Scientist: The target is the molybdopterin synthase sulfur carrier subunit: MTVRYFAAARAAAGVEHETVNLQPGATVADLVDTLRARGAALSAVLARCSYLRDGVAVRDTRTPLGDGQTVDVLPPFAGG

The starting nanobody, numbered sequentially along its chain, is: QVQLVESGGGLVQPGGSLRLSCAASGSIFTFLGMGWYRQAPGEQRESVASMDIFGDTFYADSVKGRFTISRDNAKNTVALQMNSLKPEDTAVYYCHALFRDGSVIDEYWGQGTQVTVSS

Computed backbone of the complex, before any changes:
């Protein structure tokens, strides 16, 4: 699956997008946990981000993810 | 292409109020988030207030209780009501936004508006 980073999340991740492989049945929350392990700067930003799954806003991070889907990481602009 | 235009800055005495406005114009797009940043001379740019895609608001501790962010989706405008202004609020204030146009998501910055709080 593909993750796209925007604004402060892009700066913290150091890339605009990446491919992430998750176990079958993984959720948006599982993805976020995987991304937080990449570093402290990204982990701090992710705590306040909103997410789109294939362009649809995800309020409940227990939302499941499928193969080939795209998750957009949208920070709330408040970095601190 | 989206353009962001800030307005409402100026000179005000301590304890005064200002209302900043950020208007977005351009093609058809979906709001994904907007916020206000500020930068004082010699300082790093810092976030002041923001609103996410769900309408939830966030504020820097230094402005909480004094500043209020609001949105008018029909006009694609975001405002920052700044009350009880202090000299330390002096900065250039920038509007920052994320918009979607089809499959493309881009971030945009305004040019900035000066706010000066001085006795």
């Amino acid at each position: 699956m593909t993750v796209r980073y925007f604004a402060a999340a892009r700066a913290a991740a150091g890339v605009e997008h990446e491919t992430v492989n998750l176990q079958p049945g993984a959720t948006v929350a599982d993805l976020v946990d995987t991304l937080r392990a990449r570093g402290a700067a990204l982990s701090a930003v992710l705590a306040r981000c909103s997410y789109l799954r294939d362009g649809v806003a995800v309020r409940d991070t227990r939302t499941p993810l499928g193969d080939g889907q795209t998750v957009d990481v949208l920070p709330p602009f408040a970095g601190g | 292409q989206v353009q962001l235009v800030e307005s409402g800055g100026g000179l005000v005495q301590p304890g005064g109020s200002l209302r900043l406005s950020c208007a977005a114009s351009g093609s058809i797009f979906t709001f994904l988030g907007m916020g206000w940043y500020r930068q004082a001379p010699g300082e790093q740019r810092e976030s002041v207030a923001s609103m996410d895609i769900f309408g939830d608001t966030f504020y820097a501790d230094s402005v909480k209780g004094r500043f209020t962010i609001s949105r008018d989706n029909a006009k694609n405008t975001v405002a920052l009501q700044m009350n009880s202004l202090k000299p330390e609020d002096t900065a250039v204030y920038y509007c920052h936004a994320l918009f979607r146009d089809g499959s493309v998501i881009d971030e945009y910055w305004g040019q900035g508006t000066q706010v000066t709080v001085s006795s």

Colleague: All structures and binding outcomes here are computer predictions, not measurements.

Scientist: The first round is G35→P, in the binder's CDR1. What happens?

Colleague: Predicted binding is reduced. Neither version settles into a reliable pose, so contacts can't explain it. Proline restricts the backbone and removes an amide hydrogen, which may disturb the nanobody's fold. The starting design remains the incumbent.

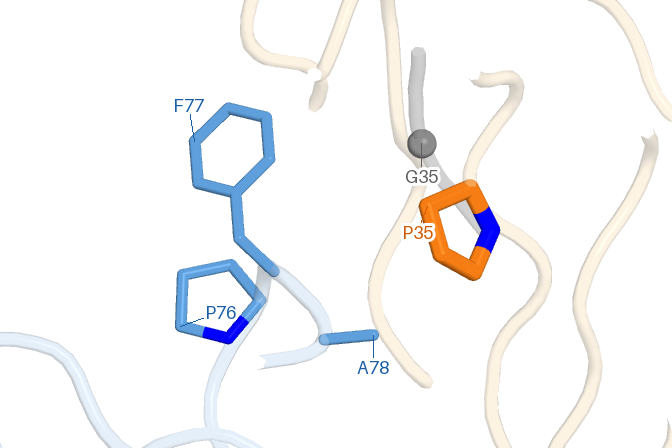
G35→P is shown near target P76, F77 and A78, with the old side chain gray, the new one orange and target residues blue. In every panel, a dashed line is a polar contact in that particular model; the text follows the consensus of the predictions, so the two can differ.

Scientist: What about E107→D, in CDR3?

Colleague: Predicted binding is essentially unchanged. The edit keeps the negative charge on a shorter side chain, and the binder's placement remains uncertain. Glutamate stays.

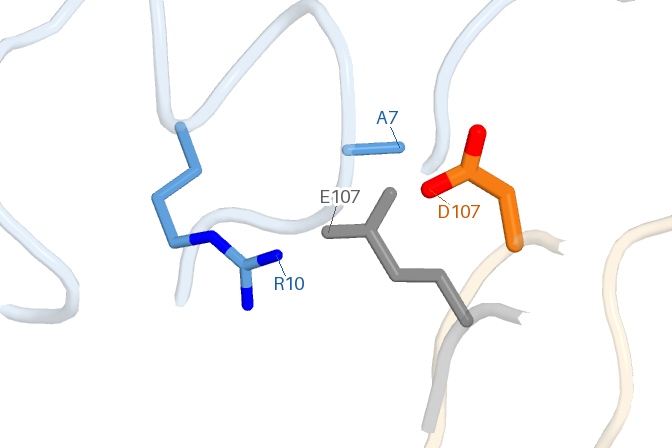
E107→D is shown with target A7 and R10.

Scientist: And I53→S, in CDR2?

Colleague: That reduces predicted binding. A small, polar serine offers less hydrophobic surface than isoleucine, but without a trustworthy pose for either design, I can't point to a lost contact.

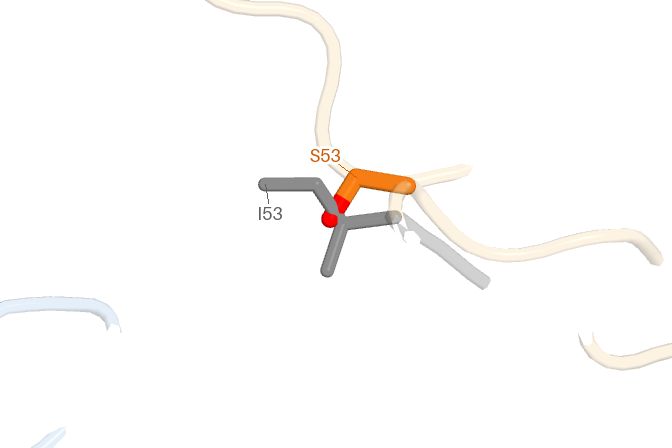
I53→S is shown with the old binder laid onto the new pose and no target residue close enough to draw.

Scientist: How does M34→E, in CDR1, fare?

Colleague: Predicted binding is greatly improved, and this becomes the incumbent. The binder now has a well-defined pose, yet its E34 only grazes target P76, too little to explain the gain. Replacing a hydrophobic side chain with a charged one may instead change how the neighboring loops sit.

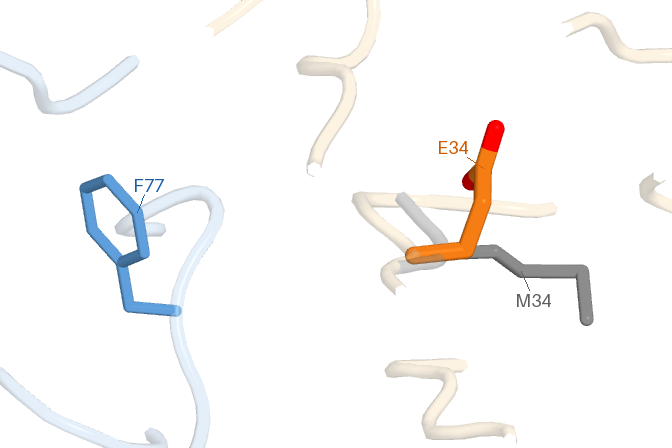
M34→E is shown with target F77.

Scientist: Next is F58→D + H96→V, in CDR2 and CDR3.

Colleague: The pair sharply reduces predicted binding. In the incumbent, binder F58 lies against target R48, P76 and F77, while binder H96 rests on target A78. The variant has no dependable pose. Aspartate could in principle pair with the arginine, but it is a poor substitute for a ring beside proline and phenylalanine. Valine also removes a ring, so either edit could be responsible.

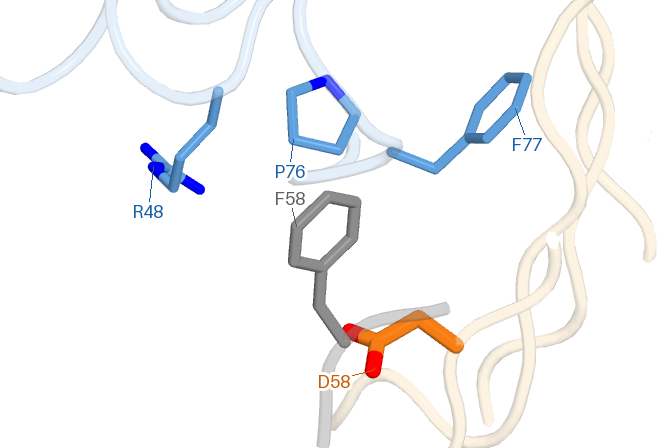
F58→D is shown with target R48, P76 and F77.

Scientist: What does L32→I do in CDR1?

Colleague: Predicted binding is much reduced. Binder L32 nestles against target L74, and with isoleucine the whole pose becomes uncertain. The two side chains are isomers, but isoleucine branches next to the backbone. That suggests shape matters here as well as hydrophobicity.

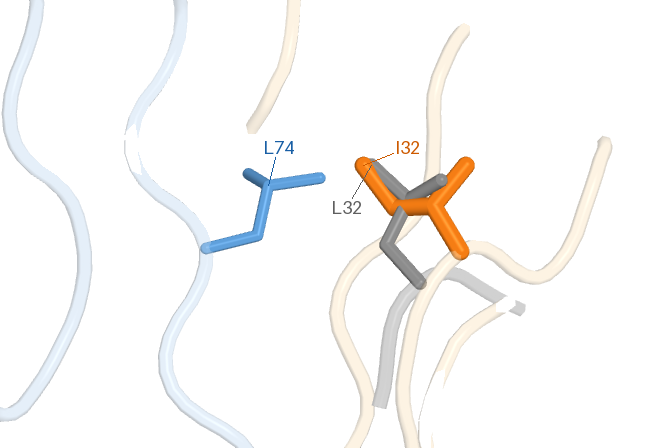
L32→I is shown with target L74.

Scientist: And F54→E, in CDR2?

Colleague: It brings a large reduction in predicted binding. Binder F54 covers target A57, V58 and R59, and the glutamate variant has no clear placement. An acid near an arginine sounds attractive, but the ring's broad nonpolar face is probably worth more here than a possible charge pair.

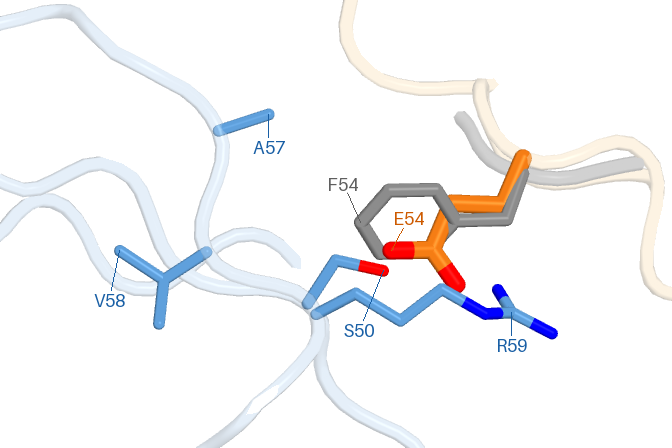
F54→E is shown with target S50, A57, V58 and R59, the variant laid onto the earlier design's pose.

Scientist: What about F54→Y + R100→Y?

Colleague: Predicted binding is strongly reduced, and the pose is no longer reliable. Tyrosine keeps the ring that meets target A57, V58 and R59, but adds a hydroxyl that needs room and a partner. The CDR3 edit removes binder R100, which hydrogen-bonds to the backbone of target G55. Since they come together, I can't say whether tyrosine alone is tolerated at 54.

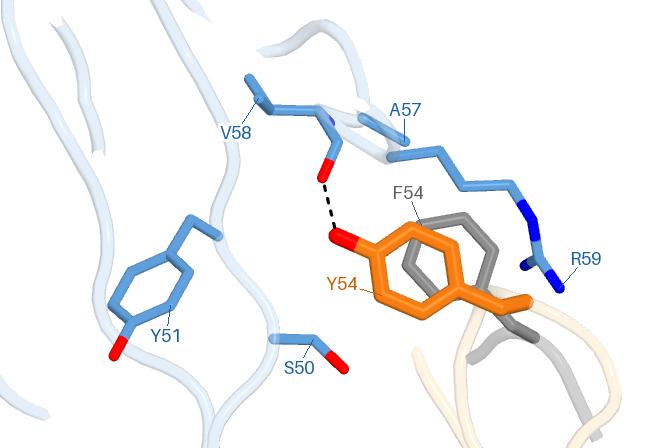
F54→Y is shown with target S50, Y51, A57, V58 and R59.

Scientist: And F54→A by itself?

Colleague: Predicted binding is heavily reduced, with no settled pose. Alanine trims the side chain to a methyl group without adding charge. This suggests that glutamate's charge isn't the whole explanation for its result, since losing the ring over target A57, V58 and R59 is costly in itself.

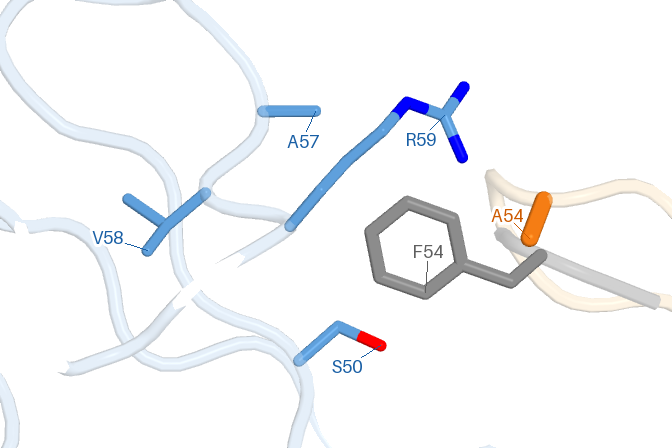
F54→A is shown with target S50, A57, V58 and R59.

Scientist: What comes of D52→S, in CDR2?

Colleague: It leaves predicted binding about the same. Both side chains only brush target S50 and P76, so the negative charge seems dispensable in this design. The incumbent keeps its aspartate.

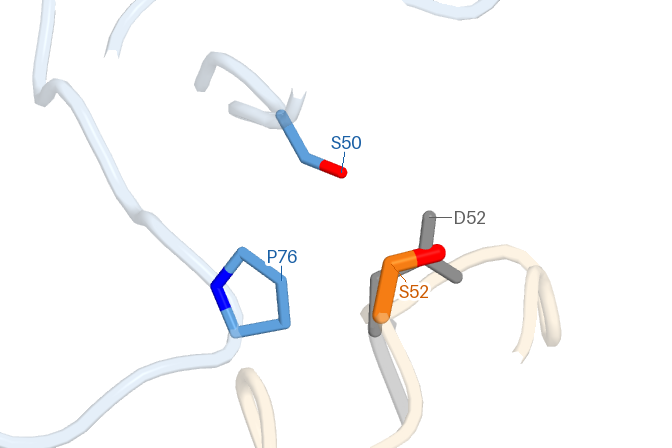
D52→S is shown with target S50 and P76.

Scientist: How about I53→V + F58→S, both in CDR2?

Colleague: Together they reduce predicted binding substantially, and the placement becomes doubtful. Valine shortens the side chain that meets target S50, while serine removes the ring against target R48, P76 and F77. I suspect the ring is the greater loss, but neither replacement of binder F58 comes alone.

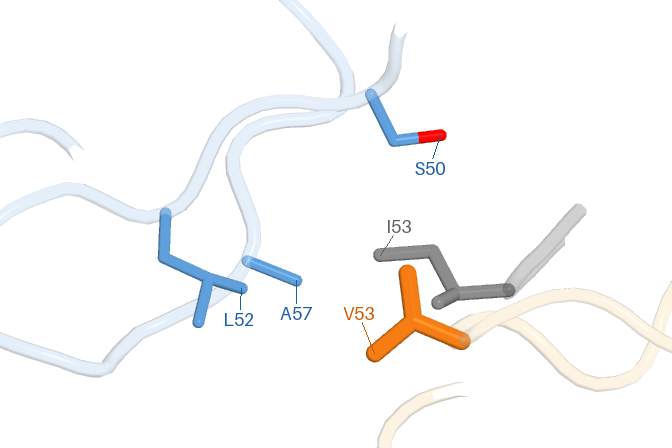
I53→V is shown with target S50, L52 and A57.

Scientist: Now take S50→V + F54→H, in the binder's CDR2.

Colleague: Predicted binding is markedly reduced, with no convincing pose. Binder S50 sits against target P76 and hydrogen-bonds to its backbone, and valine has no hydroxyl for such a bond. Histidine puts a smaller, more polar ring where phenylalanine meets target A57, V58 and R59. Either could account for the result.

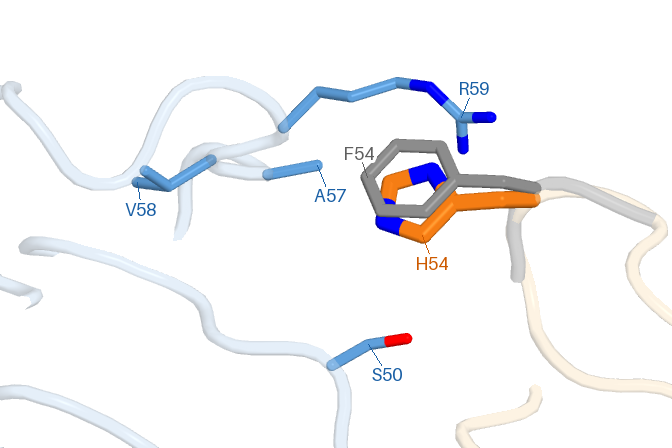
F54→H is shown with target S50, A57, V58 and R59, the variant laid onto the earlier design's pose.

Scientist: What about I53→F + D56→N, in the same loop?

Colleague: There is a steep reduction in predicted binding, and the pose is uncertain. Binder D56 forms a salt bridge with target R59, which neutral asparagine cannot preserve. Phenylalanine may also be too bulky where isoleucine meets target S50. This round doesn't separate the two effects.

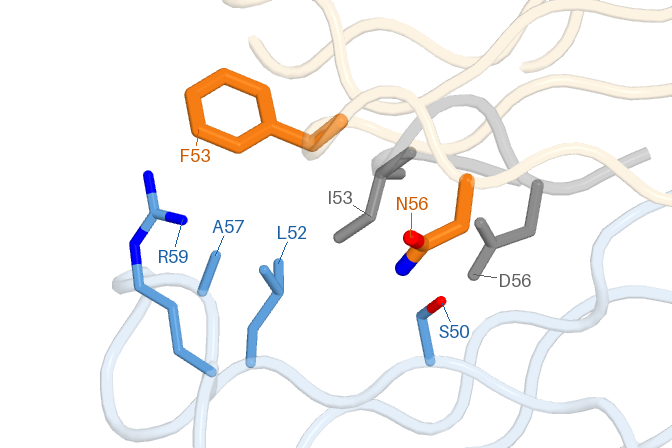
I53→F + D56→N is shown with target S50, L52, A57 and R59.

Scientist: And L32→F + I53→L?

Colleague: Predicted binding is improved, and both edits join E34 in the new incumbent. Binder F32 keeps the contact with target L74 and also reaches target L52. Binder L53 meets target S50, as isoleucine does, and binder D52 now sits more firmly against target P76. A broader ring spanning the target's strand leucines is a plausible reason, and fits the idea that shape matters at 32, but neither edit can take sole credit.

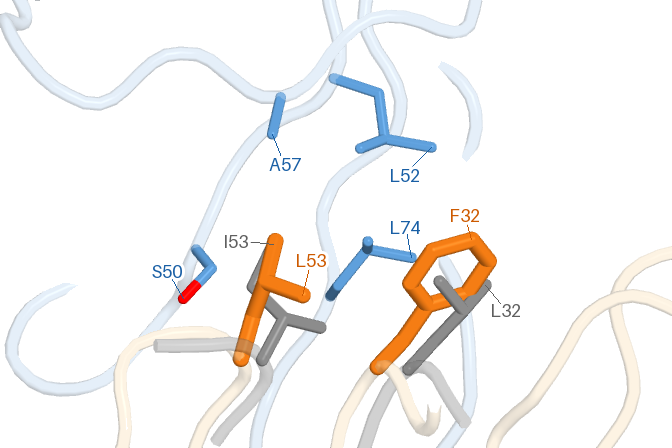
L32→F + I53→L is shown with target S50, L52, A57 and L74.

Scientist: What does D106→N do in CDR3?

Colleague: Predicted binding is effectively unchanged. Neither residue makes lasting contact with the target, which may be why removing this charge matters little. Aspartate is retained.

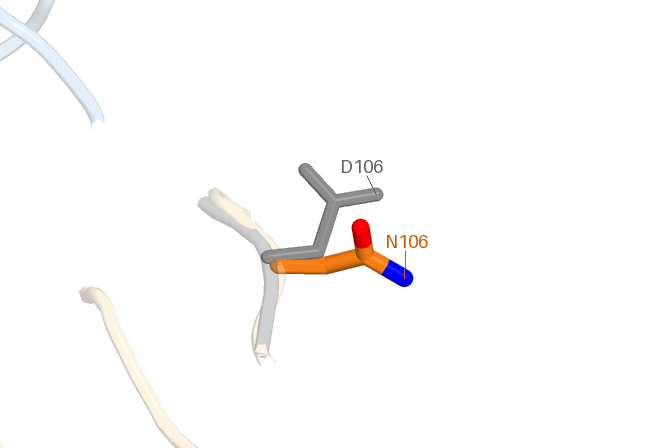
D106→N is shown with no target residue close enough to draw.

Scientist: And F99→L, in the same loop?

Colleague: It improves predicted binding and is carried into the incumbent. Neither side chain consistently touches the target. Elsewhere, binder F54 actually loses its contacts with target A57 and V58, though it keeps R59. The contacts don't explain the gain; the smaller side chain might let CDR3 settle more comfortably.

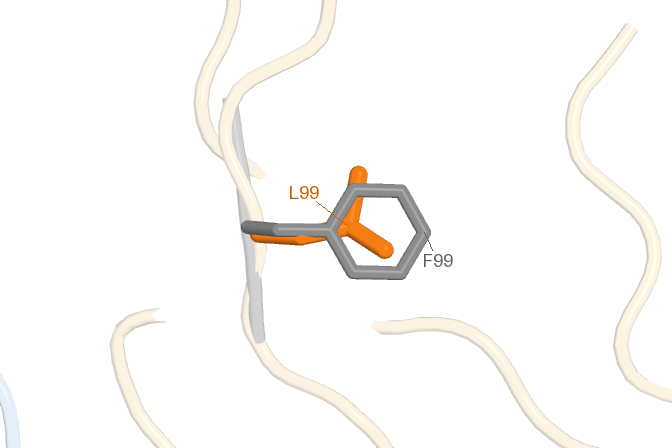
F99→L is shown with no target residue close enough to draw.

Scientist: How does I105→M, also in CDR3, turn out?

Colleague: Predicted binding is severely reduced. Binder I105 presses against target F6, and the methionine variant has no reliable pose. Methionine is hydrophobic too, but longer and more flexible, so a compact, branched side chain seems to suit this spot better.

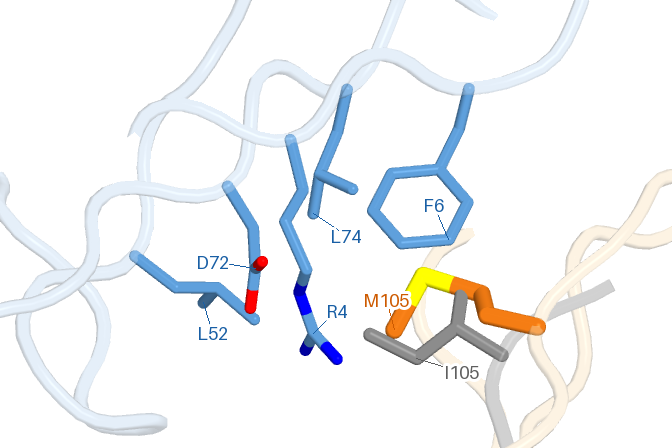
I105→M is shown with target R4, F6, L52, D72 and L74.

Scientist: What about H96→K, in CDR3?

Colleague: Predicted binding is greatly reduced. The pose shifts, with lysine touching target F77 where histidine meets target A78. Binder Y37 also stops resting on target A78, and binder S50 loses both its hydrogen bond and its close fit with target P76.

There are gains: binder L53 meets target A57, binder F54 regains target V58, and binder D56 forms a salt bridge with target R59. They apparently don't compensate, which suggests that histidine helps seat the target's C-terminal tail in a way a long, charged side chain doesn't.

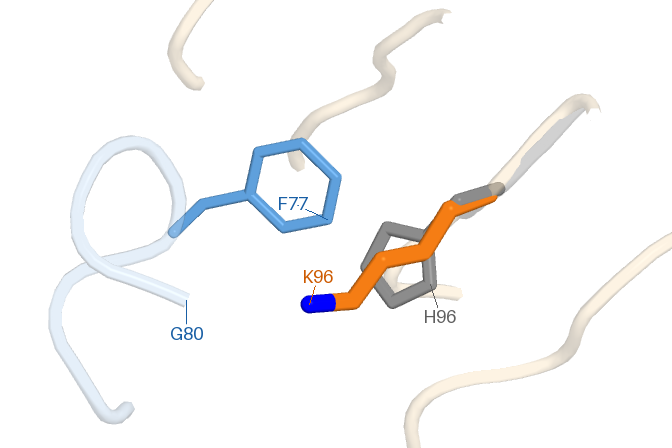
H96→K is shown with target F77 and G80, the old binder laid onto the new pose.

Scientist: Which design is best overall?

Colleague: The one carrying L32→F + M34→E + I53→L + F99→L. Its predicted binding is greatly improved over the start, and its interface is modelled with confidence. Its sequence is: QVQLVESGGGLVQPGGSLRLSCAASGSIFTFFGEGWYRQAPGEQRESVASMDLFGDTFYADSVKGRFTISRDNAKNTVALQMNSLKPEDTAVYYCHALLRDGSVIDEYWGQGTQVTVSS

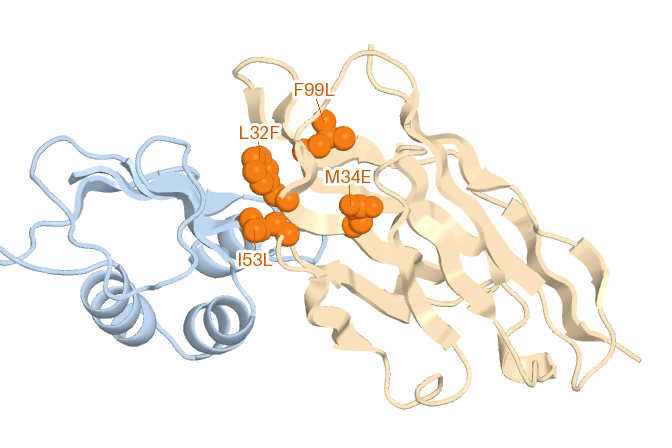
The final complex is shown with the target pale blue, the binder pale orange and side chains that differ from the start as orange spheres.

Scientist: So what does this target want from a binder?

Colleague: The predictions favor a snug hydrophobic cover over its strands. Binder F32 spans target L52 and L74, binder L98 meets target F6 and L74, and binder I105 meets target F6. Nearby, binder L53 rests on target S50. Phenylalanine is favored at binder 54, against target R59, and appears useful at 58, against target R48, P76 and F77.

They also favor a cradle for the target's tail, with polar groups to meet its backbone. Binder S50, Y37, E107 and R45 hydrogen-bond to the backbone of target P76, A78, G79 and G80, respectively, while binder Y37, H96 and W109 surround target A78. Away from the tail, binder R100 bonds to the backbone of target G55. Several of these roles rest on the modelled structure alone. Binder E34 and L99 are worth keeping too, although their benefit seems indirect.

Scientist: And what should a designer avoid?

Colleague: The predictions argue against alanine or glutamate at binder 54, lysine at 96 and, less certainly, proline at 35. They also caution against assuming that similar hydrophobic side chains are interchangeable, since isoleucine at 32 and methionine at 105 each greatly reduce predicted binding.